User: The target is an AIG2-like family protein from Crateriforma conspicua: MSIPESPNAVFVYGTLKKGQCRESCWPLQPESIQDASIRANLFDREDYPALGQGENTVVGQLWTFQDDDIDKVIHALDKVEGAEQPGSPDLYHRVIVEAYDDQGGSLGYAYTYMYANDPTEDGFQPMTPDASGKIEWVR

The starting nanobody, numbered sequentially like the target, is: QVQLVESGGALVQPGGSLRLSCAASGFTSKPLLLRWYRQAPGKEREWVAGMITFSGRTSYEDSVKGRFTISRDDARNTVYLQMNSLKPEDTAVYYCNVLGLGNYWGQGTQVTVSS

Predicted complex (target, then binder):
């Protein structure tokens, strides 16, 4: 299955999650929010998480929007994440990932924000999986 | 409440130097990224320099490399931009920007380079 050119969903794993401190940063209401996971690594710096490439199961939320809404959403989130700003180096890169449900079934593709540098050089510490092999950032 | 206040903008001759300051207050968490932007009349705001707060790693827009230096004083919660060898094309309003849990901007300080 080819990766879509413009997913209509965003996977969030940190402060933007429902119930977390930056939930109010979303510019529009989603059509749905569901628990989801991706294959990646997760790093923590107490007040911020950072996503890196890897093979762990990182738990977060999939926020799905109408096709007409997604461009406005990623435009707002890009500013929050320091991504895709003209002339400026990214702090986080907006990338596309496949998301999965709790039974391993695909939920399709979503945007997410992956830290642009080596997180350990910027004071993030790797998180370790729990007993079920999952990593989740919760504050 | 978070506040960023820039100062140090002035009229200088080409080849001169200025140091801009950005005093930060009201933050409850450490920012990730400190930046300077500028906006010349009739142009879009452009990025000038940045610093990752933890590592101190800096980056610069090509036209200012070797002439401008971003730095900070953590004890005073202040970000600086040292500008040397100023040119007329450096004329702009300079803005401090701090990215962390929020994305915060100052009101800007005017730099004018003219003979």
């Amino acid at each position: 299955m080819s990766i879509p050119e413009s997913p209509n969903a965003v996977f969030v794993y940190g402060t933007l999650k429902k119930g977390q401190c930056r939930e109010s940063c979303w510019p529009l209401q989603p059509e749905s929010i569901q628990d989801a996971s991706i294959r990646a690594n997760l790093f923590d710096r107490e007040d911020y998480p950072a996503l890196g490439q890897g093979e762990n199961t990182v738990v977060g939320q999939l926020w799905t929007f109408q096709d007409d809404d997604i461009d406005k959403v990623i435009h707002a989130l890009d500013k929050v994440e320091g991504a895709e700003q003209p002339g400026s180096p990214d702090l986080y890169h907006r990338v596309i990932v496949e998301a999965y449900d709790d039974q391993g079934g695909s939920l399709g593709y979503a945007y997410t924000y992956m830290y642009a540098n080596d997180p350990t050089e910027d004071g993030f510490q790797p998180m370790t999986p729990d007993a079920s092999g999952k990593i989740e950032w919760v504050r | 409440q978070v506040q960023l206040v820039e100062s140090g903008g002035a009229l200088v001759q080409p080849g001169g130097s200025l140091r801009l300051s950005c005093a930060a207050s009201g933050f409850t968490s450490k920012p990730l990224l400190l930046r300077w932007y500028r906006q010349a009349p009739g142009k879009e705001r452009e990025w000038v320099a940045g610093m990752i707060t933890f590592s101190g790693r800096t980056s610069y827009e090509d036209s200012v490399k070797g002439r401008f230096t971003i730095s900070r004083d953590d004890a005073r919660n202040t970000v600086y931009l040292q500008m040397n060898s100023l040119k007329p094309e450096d004329t702009a309003v300079y803005y401090c920007n701090v990215l962390g849990l929020g994305n915060y901007w100052g009101q800007g300080t005017q730099v004018t380079v003219s003979s």

Advisor: Every structure and effect on binding described here comes from computation, not experiment.

User: Is F54->L + L101->V + N103->G expected to increase the binder's affinity for the target?

Advisor: No, a large decrease is expected. In the starting design, CDR2's F54 rests on target D122 and G123. In CDR3, L101 lies against target C21 and Y48, and N103 hydrogen-bonds to the target's K79 backbone. Shrinking all three may remove too much support, but the variant cannot be placed reliably. The starting design remains the current lead.

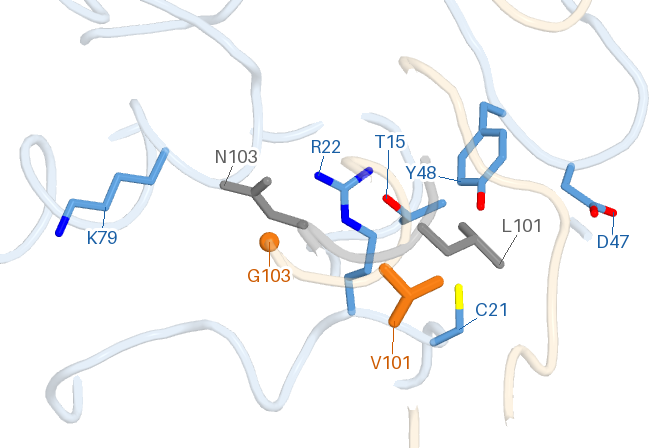
Binder edits L101->V + N103->G near target C21, R22, Y48 and K79, with old side chains gray, new ones orange and target residues blue. Each close-up shows one of several predicted models, with close polar atoms joined by dashes; the text goes by what most predictions agree on, which may be fewer bonds.

User: What does K30->E + R57->A + L99->Q do to affinity?

Advisor: It is predicted to lower it sharply. CDR1's K30 makes backbone hydrogen bonds with target R45 and Y48, R57 in CDR2 pairs with target D122, and CDR3's L99 grazes target V80. Losing positive charge near an acidic surface could hurt, though no trustworthy pose emerges to support that. The edits are dropped.

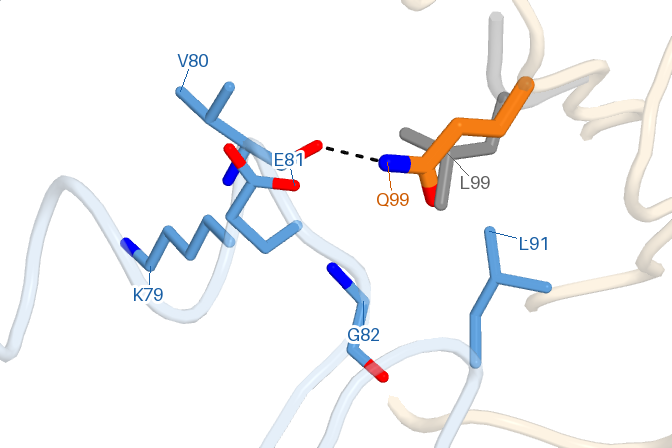
Binder edit L99->Q beside target V80, E81 and L91.

User: Does G100->S + N103->E reduce binding?

Advisor: No, predicted binding increases. Binder position 100 keeps its backbone hydrogen bond to target R22, while E103 only brushes target K79, giving up the asparagine's bond. Neither explains the gain, which may come from CDR2 settling onto hydrophobic surface: I52 now meets target L91, and F54 meets target Y115 and F124. This becomes the current lead.

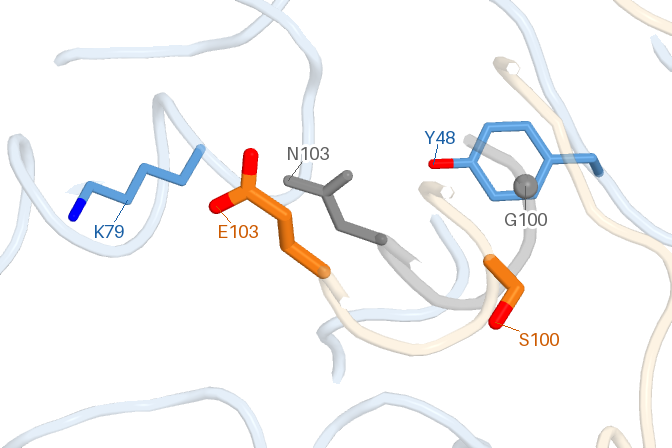
Binder edits G100->S + N103->E with target Y48 and K79.

User: If the R35->Q + L99->E variant were made, would it lose grip on the target?

Advisor: Yes, its modelled grip loosens greatly. Binder position 35 loses its faint contact around target S88. E99 trades leucine's packing on target V80 for a salt bridge with target R22, while binder L101 loses its hold on that arginine. The new charge pair may displace better contacts. Neither edit is kept.

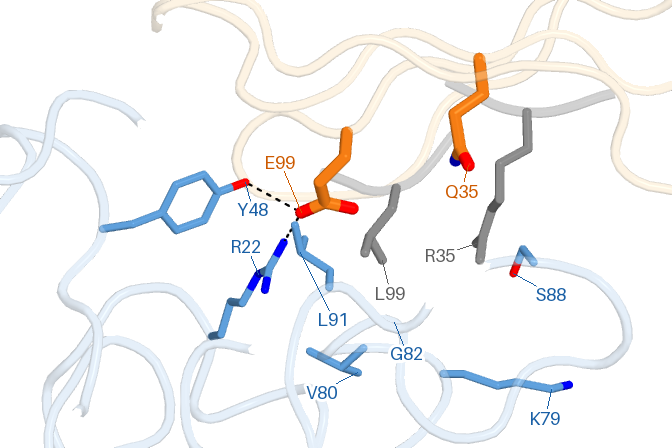
Binder edits R35->Q + L99->E with target R22, V80 and S88.

User: Is K30->P + L32->R expected to increase affinity?

Advisor: Yes, an increase is expected, and this becomes the current lead. In CDR1, P30 exchanges lysine's salt bridge with target E46 for a backbone hydrogen bond to target Y48. R32 preserves leucine's packing on Y48 and adds target L91, a hydrogen bond to the target's V80 backbone and a salt bridge with target E81. Arginine's long stem and charged tip plausibly suit this mixed site despite the like charge of target R22 nearby, although proline may share the credit.

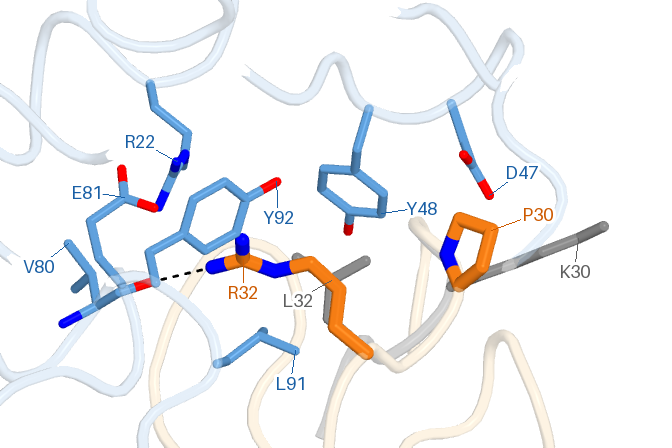
Binder edits K30->P + L32->R among target R22, Y48, V80, E81 and L91.

User: What does R32->N + S100->L do to affinity?

Advisor: Predicted affinity falls steeply. Binder N32 only skims target Y48 and L91, and seems too short to reach target E81. L100 gains a backbone hydrogen bond to target R22, but binder P30 and L101 both lose interactions with Y48. The current lead stands.

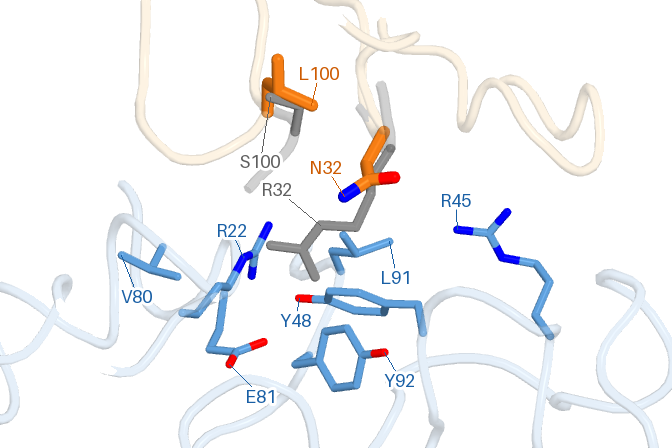
Binder edits R32->N + S100->L near target R22, Y48, E81 and L91.

User: Does L33->F + L99->M + L101->W reduce binding?

Advisor: Yes, the prediction is weaker binding. Binder F33, like the leucine, makes only glancing contact. M99 shifts from target V80 to E81, G82 and L91. W101 covers target T15, R22, Y48 and V80 but loses the backbone hydrogen bond to R22, and binder P30 loses its bond to Y48. The bulk may disturb the loops' fit, and these edits are left behind.

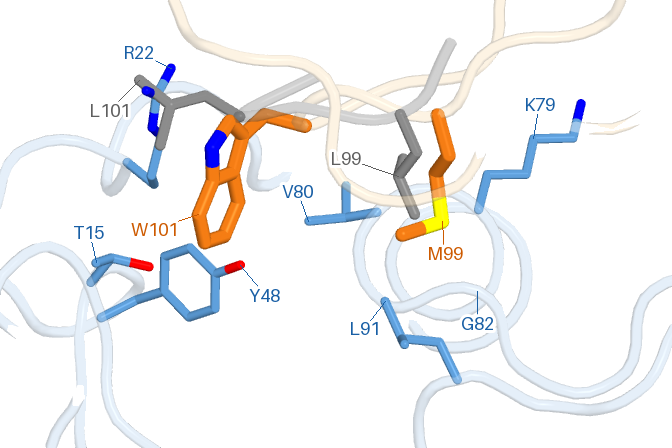
Binder edits L99->M + L101->W with target T15, R22, Y48 and V80.

User: Would an R32->P + E103->N variant lose grip?

Advisor: Yes, its grip is expected to loosen considerably. Binder P32 still touches target Y48 and L91, but proline has no group to donate a hydrogen bond to target V80 or pair with E81. Binder position 103 stays marginal at target K79, so the arginine's loss is the likelier cause. The current lead is unchanged.

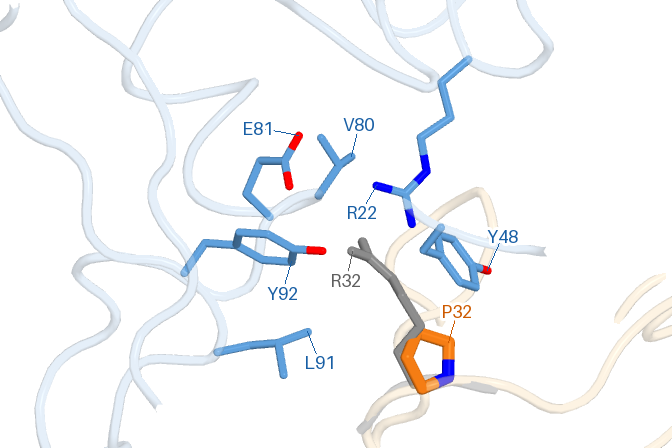
Binder edit R32->P beside target Y48, V80, E81 and L91.

User: Is R32->Q + R35->N expected to increase affinity?

Advisor: No, a decrease is expected. Binder Q32 retains packing on target Y48 and L91 but loses the bonds to V80 and E81, suggesting that a neutral amide cannot stand in for arginine. Binder N35 loses the light touch on target Q85 and S88. Both edits are discarded.

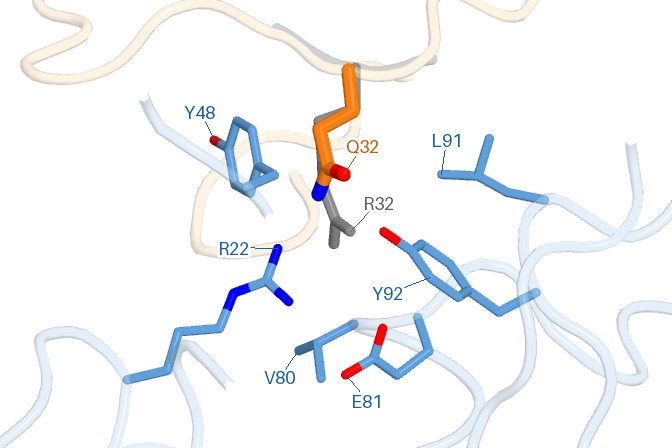
Binder edit R32->Q with target Y48, V80, E81 and L91.

User: What does I52->N + T53->V + G102->L do to affinity?

Advisor: It raises predicted affinity, making this the current lead. In CDR2, N52 swaps packing on target L91 for a hydrogen bond to target Y115, while binder L33 and F54 take up L91. Position 53 has no lasting contact before or after. In CDR3, L102 reaches target C25, where glycine only grazed V80. Both the hydrogen bond and the added nonpolar packing could contribute.

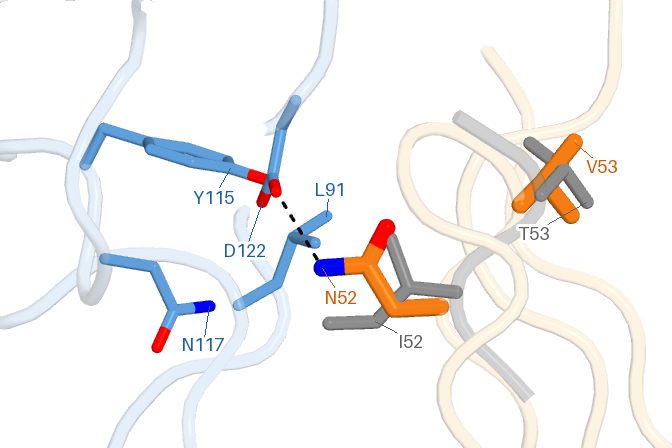
Binder edits I52->N + T53->V near target L91, Y115 and D122.

User: Does N52->Y + L99->W reduce binding?

Advisor: Yes, modelled binding drops heavily. Binder Y52 leaves target Y115 for L91 and the D90 backbone. W99 spreads across target K79, V80, G82 and Q85 and bonds to the V80 backbone, while binder R32 loses its own bond there and P30 lifts off target D47 and Y48. The large rings may crowd CDR1, so more contact need not mean better fit. Neither carries forward.

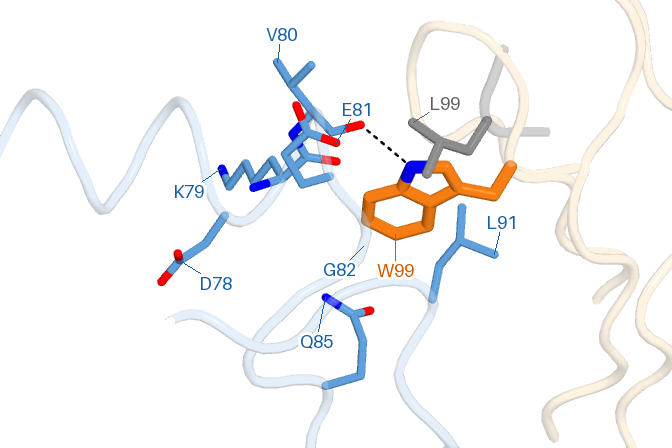
Binder edit L99->W against target K79, V80, G82 and Q85.

User: Would an R32->Y + S55->Y variant lose grip?

Advisor: Yes, a much looser grip is predicted. Tyrosine cannot reproduce binder R32's salt bridge with target E81, and it is far bulkier than binder S55, which sits against target D122. With no dependable pose, the new contacts are unknown. The current lead stays.

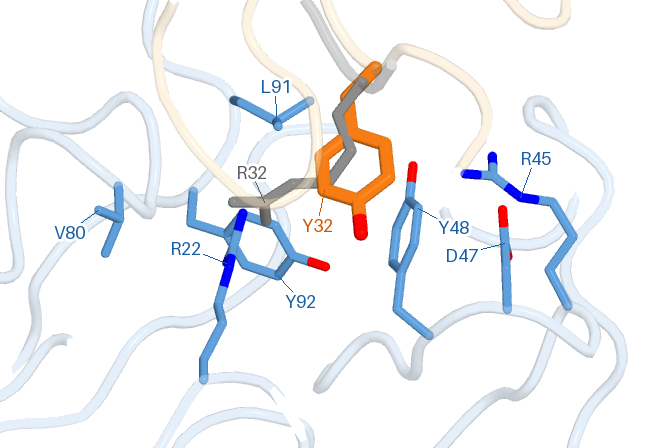
Binder edit R32->Y near target Y48, V80 and L91.

User: Is L33->I + L102->F expected to increase affinity?

Advisor: No, a decrease is expected. Binder I33 rests on target L91 as leucine does, and F102 keeps target C25 while adding R22. These contacts do not explain the decline, and both leucines stay.

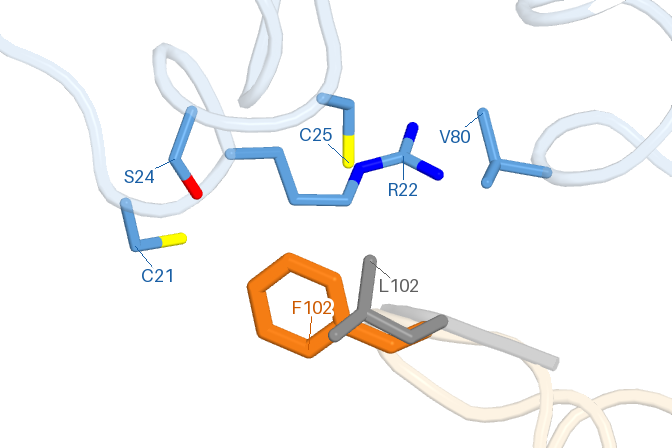
Binder edit L102->F beside target R22 and C25.

User: What does R35->F + N52->E + R57->S do to affinity?

Advisor: It lowers predicted affinity substantially. Binder F35 settles against target S88. E52 trades target Y115 for bonds with R45 and Y48, but sits near the acidic D47 and D122. S57 gives up arginine's salt bridges with target E121 and D122, and binder P30 loses target D47 and Y48. A more negative CDR2 probably suits this acidic patch poorly. The edits are set aside.

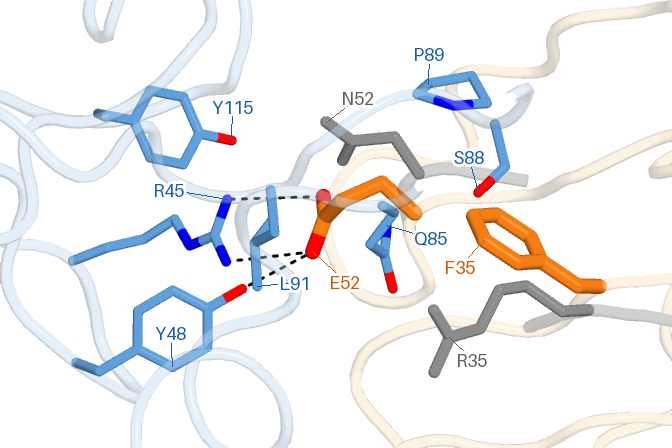
Binder edits R35->F + N52->E with target R45, Y48, S88 and Y115.

User: Does R32->G + E103->I reduce binding?

Advisor: Yes, a large reduction is predicted. Without a side chain, binder G32 hardly reaches target Y48 and L91 and loses the bonds to V80 and E81. Binder P30 and L101 also stop packing on Y48. I103 gains packing on target K79 and V80, apparently too little to compensate, so the current lead holds.

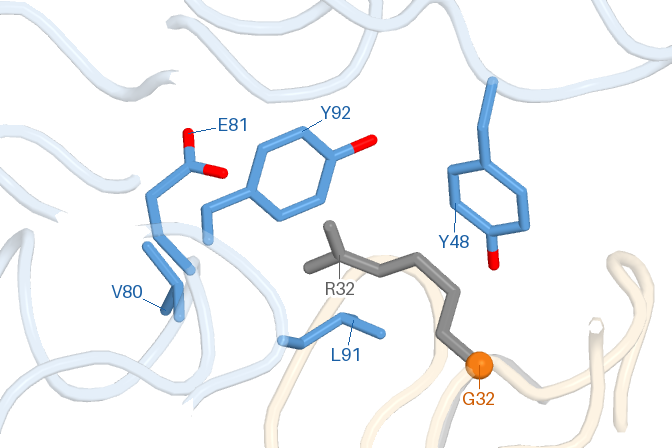
Binder edit R32->G near target Y48, V80, E81 and L91.

User: Which design comes out best overall?

Advisor: The one carrying K30->P + L32->R + I52->N + T53->V + G100->S + G102->L + N103->E, which has a confidently modelled interface and is predicted to bind far better than the start: QVQLVESGGALVQPGGSLRLSCAASGFTSPPRLLRWYRQAPGKEREWVAGMNVFSGRTSYEDSVKGRFTISRDDARNTVYLQMNSLKPEDTAVYYCNVLSLLEYWGQGTQVTVSS

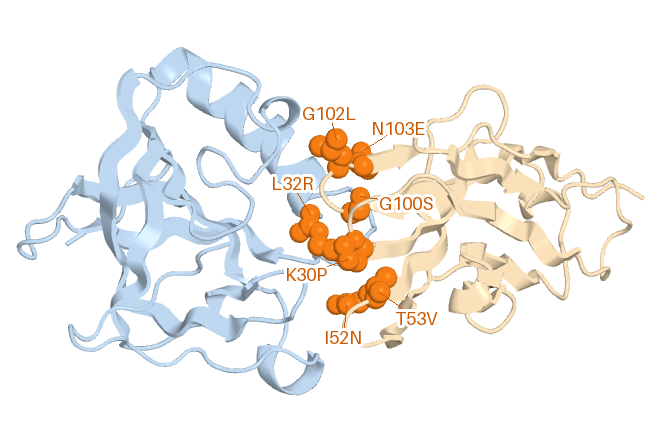
The whole final complex, with the target pale blue, the binder pale orange and side chains that differ from the start as orange spheres.

User: What does this target want from a binder?

Advisor: The predictions favor nonpolar cover over target Y48 and L91, shared among binder P30, R32, L33, F54 and L101. Position 32 seems to need a long, positive side chain that also reaches target E81 and the V80 backbone. Every variant replacing that arginine fares worse, though each includes another edit.

In CDR2, they favor a small polar residue at 52 for target Y115, an aromatic at 54 against target Y115 and F124, and a positive charge at 57 for target E121 and D122. In CDR3, leucines at 99, 101 and 102 fit target V80, R22 and C25 respectively, while framework W47 lies on target G87 to P89.

Since edits always come in groups, single-position preferences remain inferences. The predictions argue against large rings at binder positions 52, 99, 101 and 102, added negative charge facing the target's acidic patches, and new contacts that cost the hold on target Y48.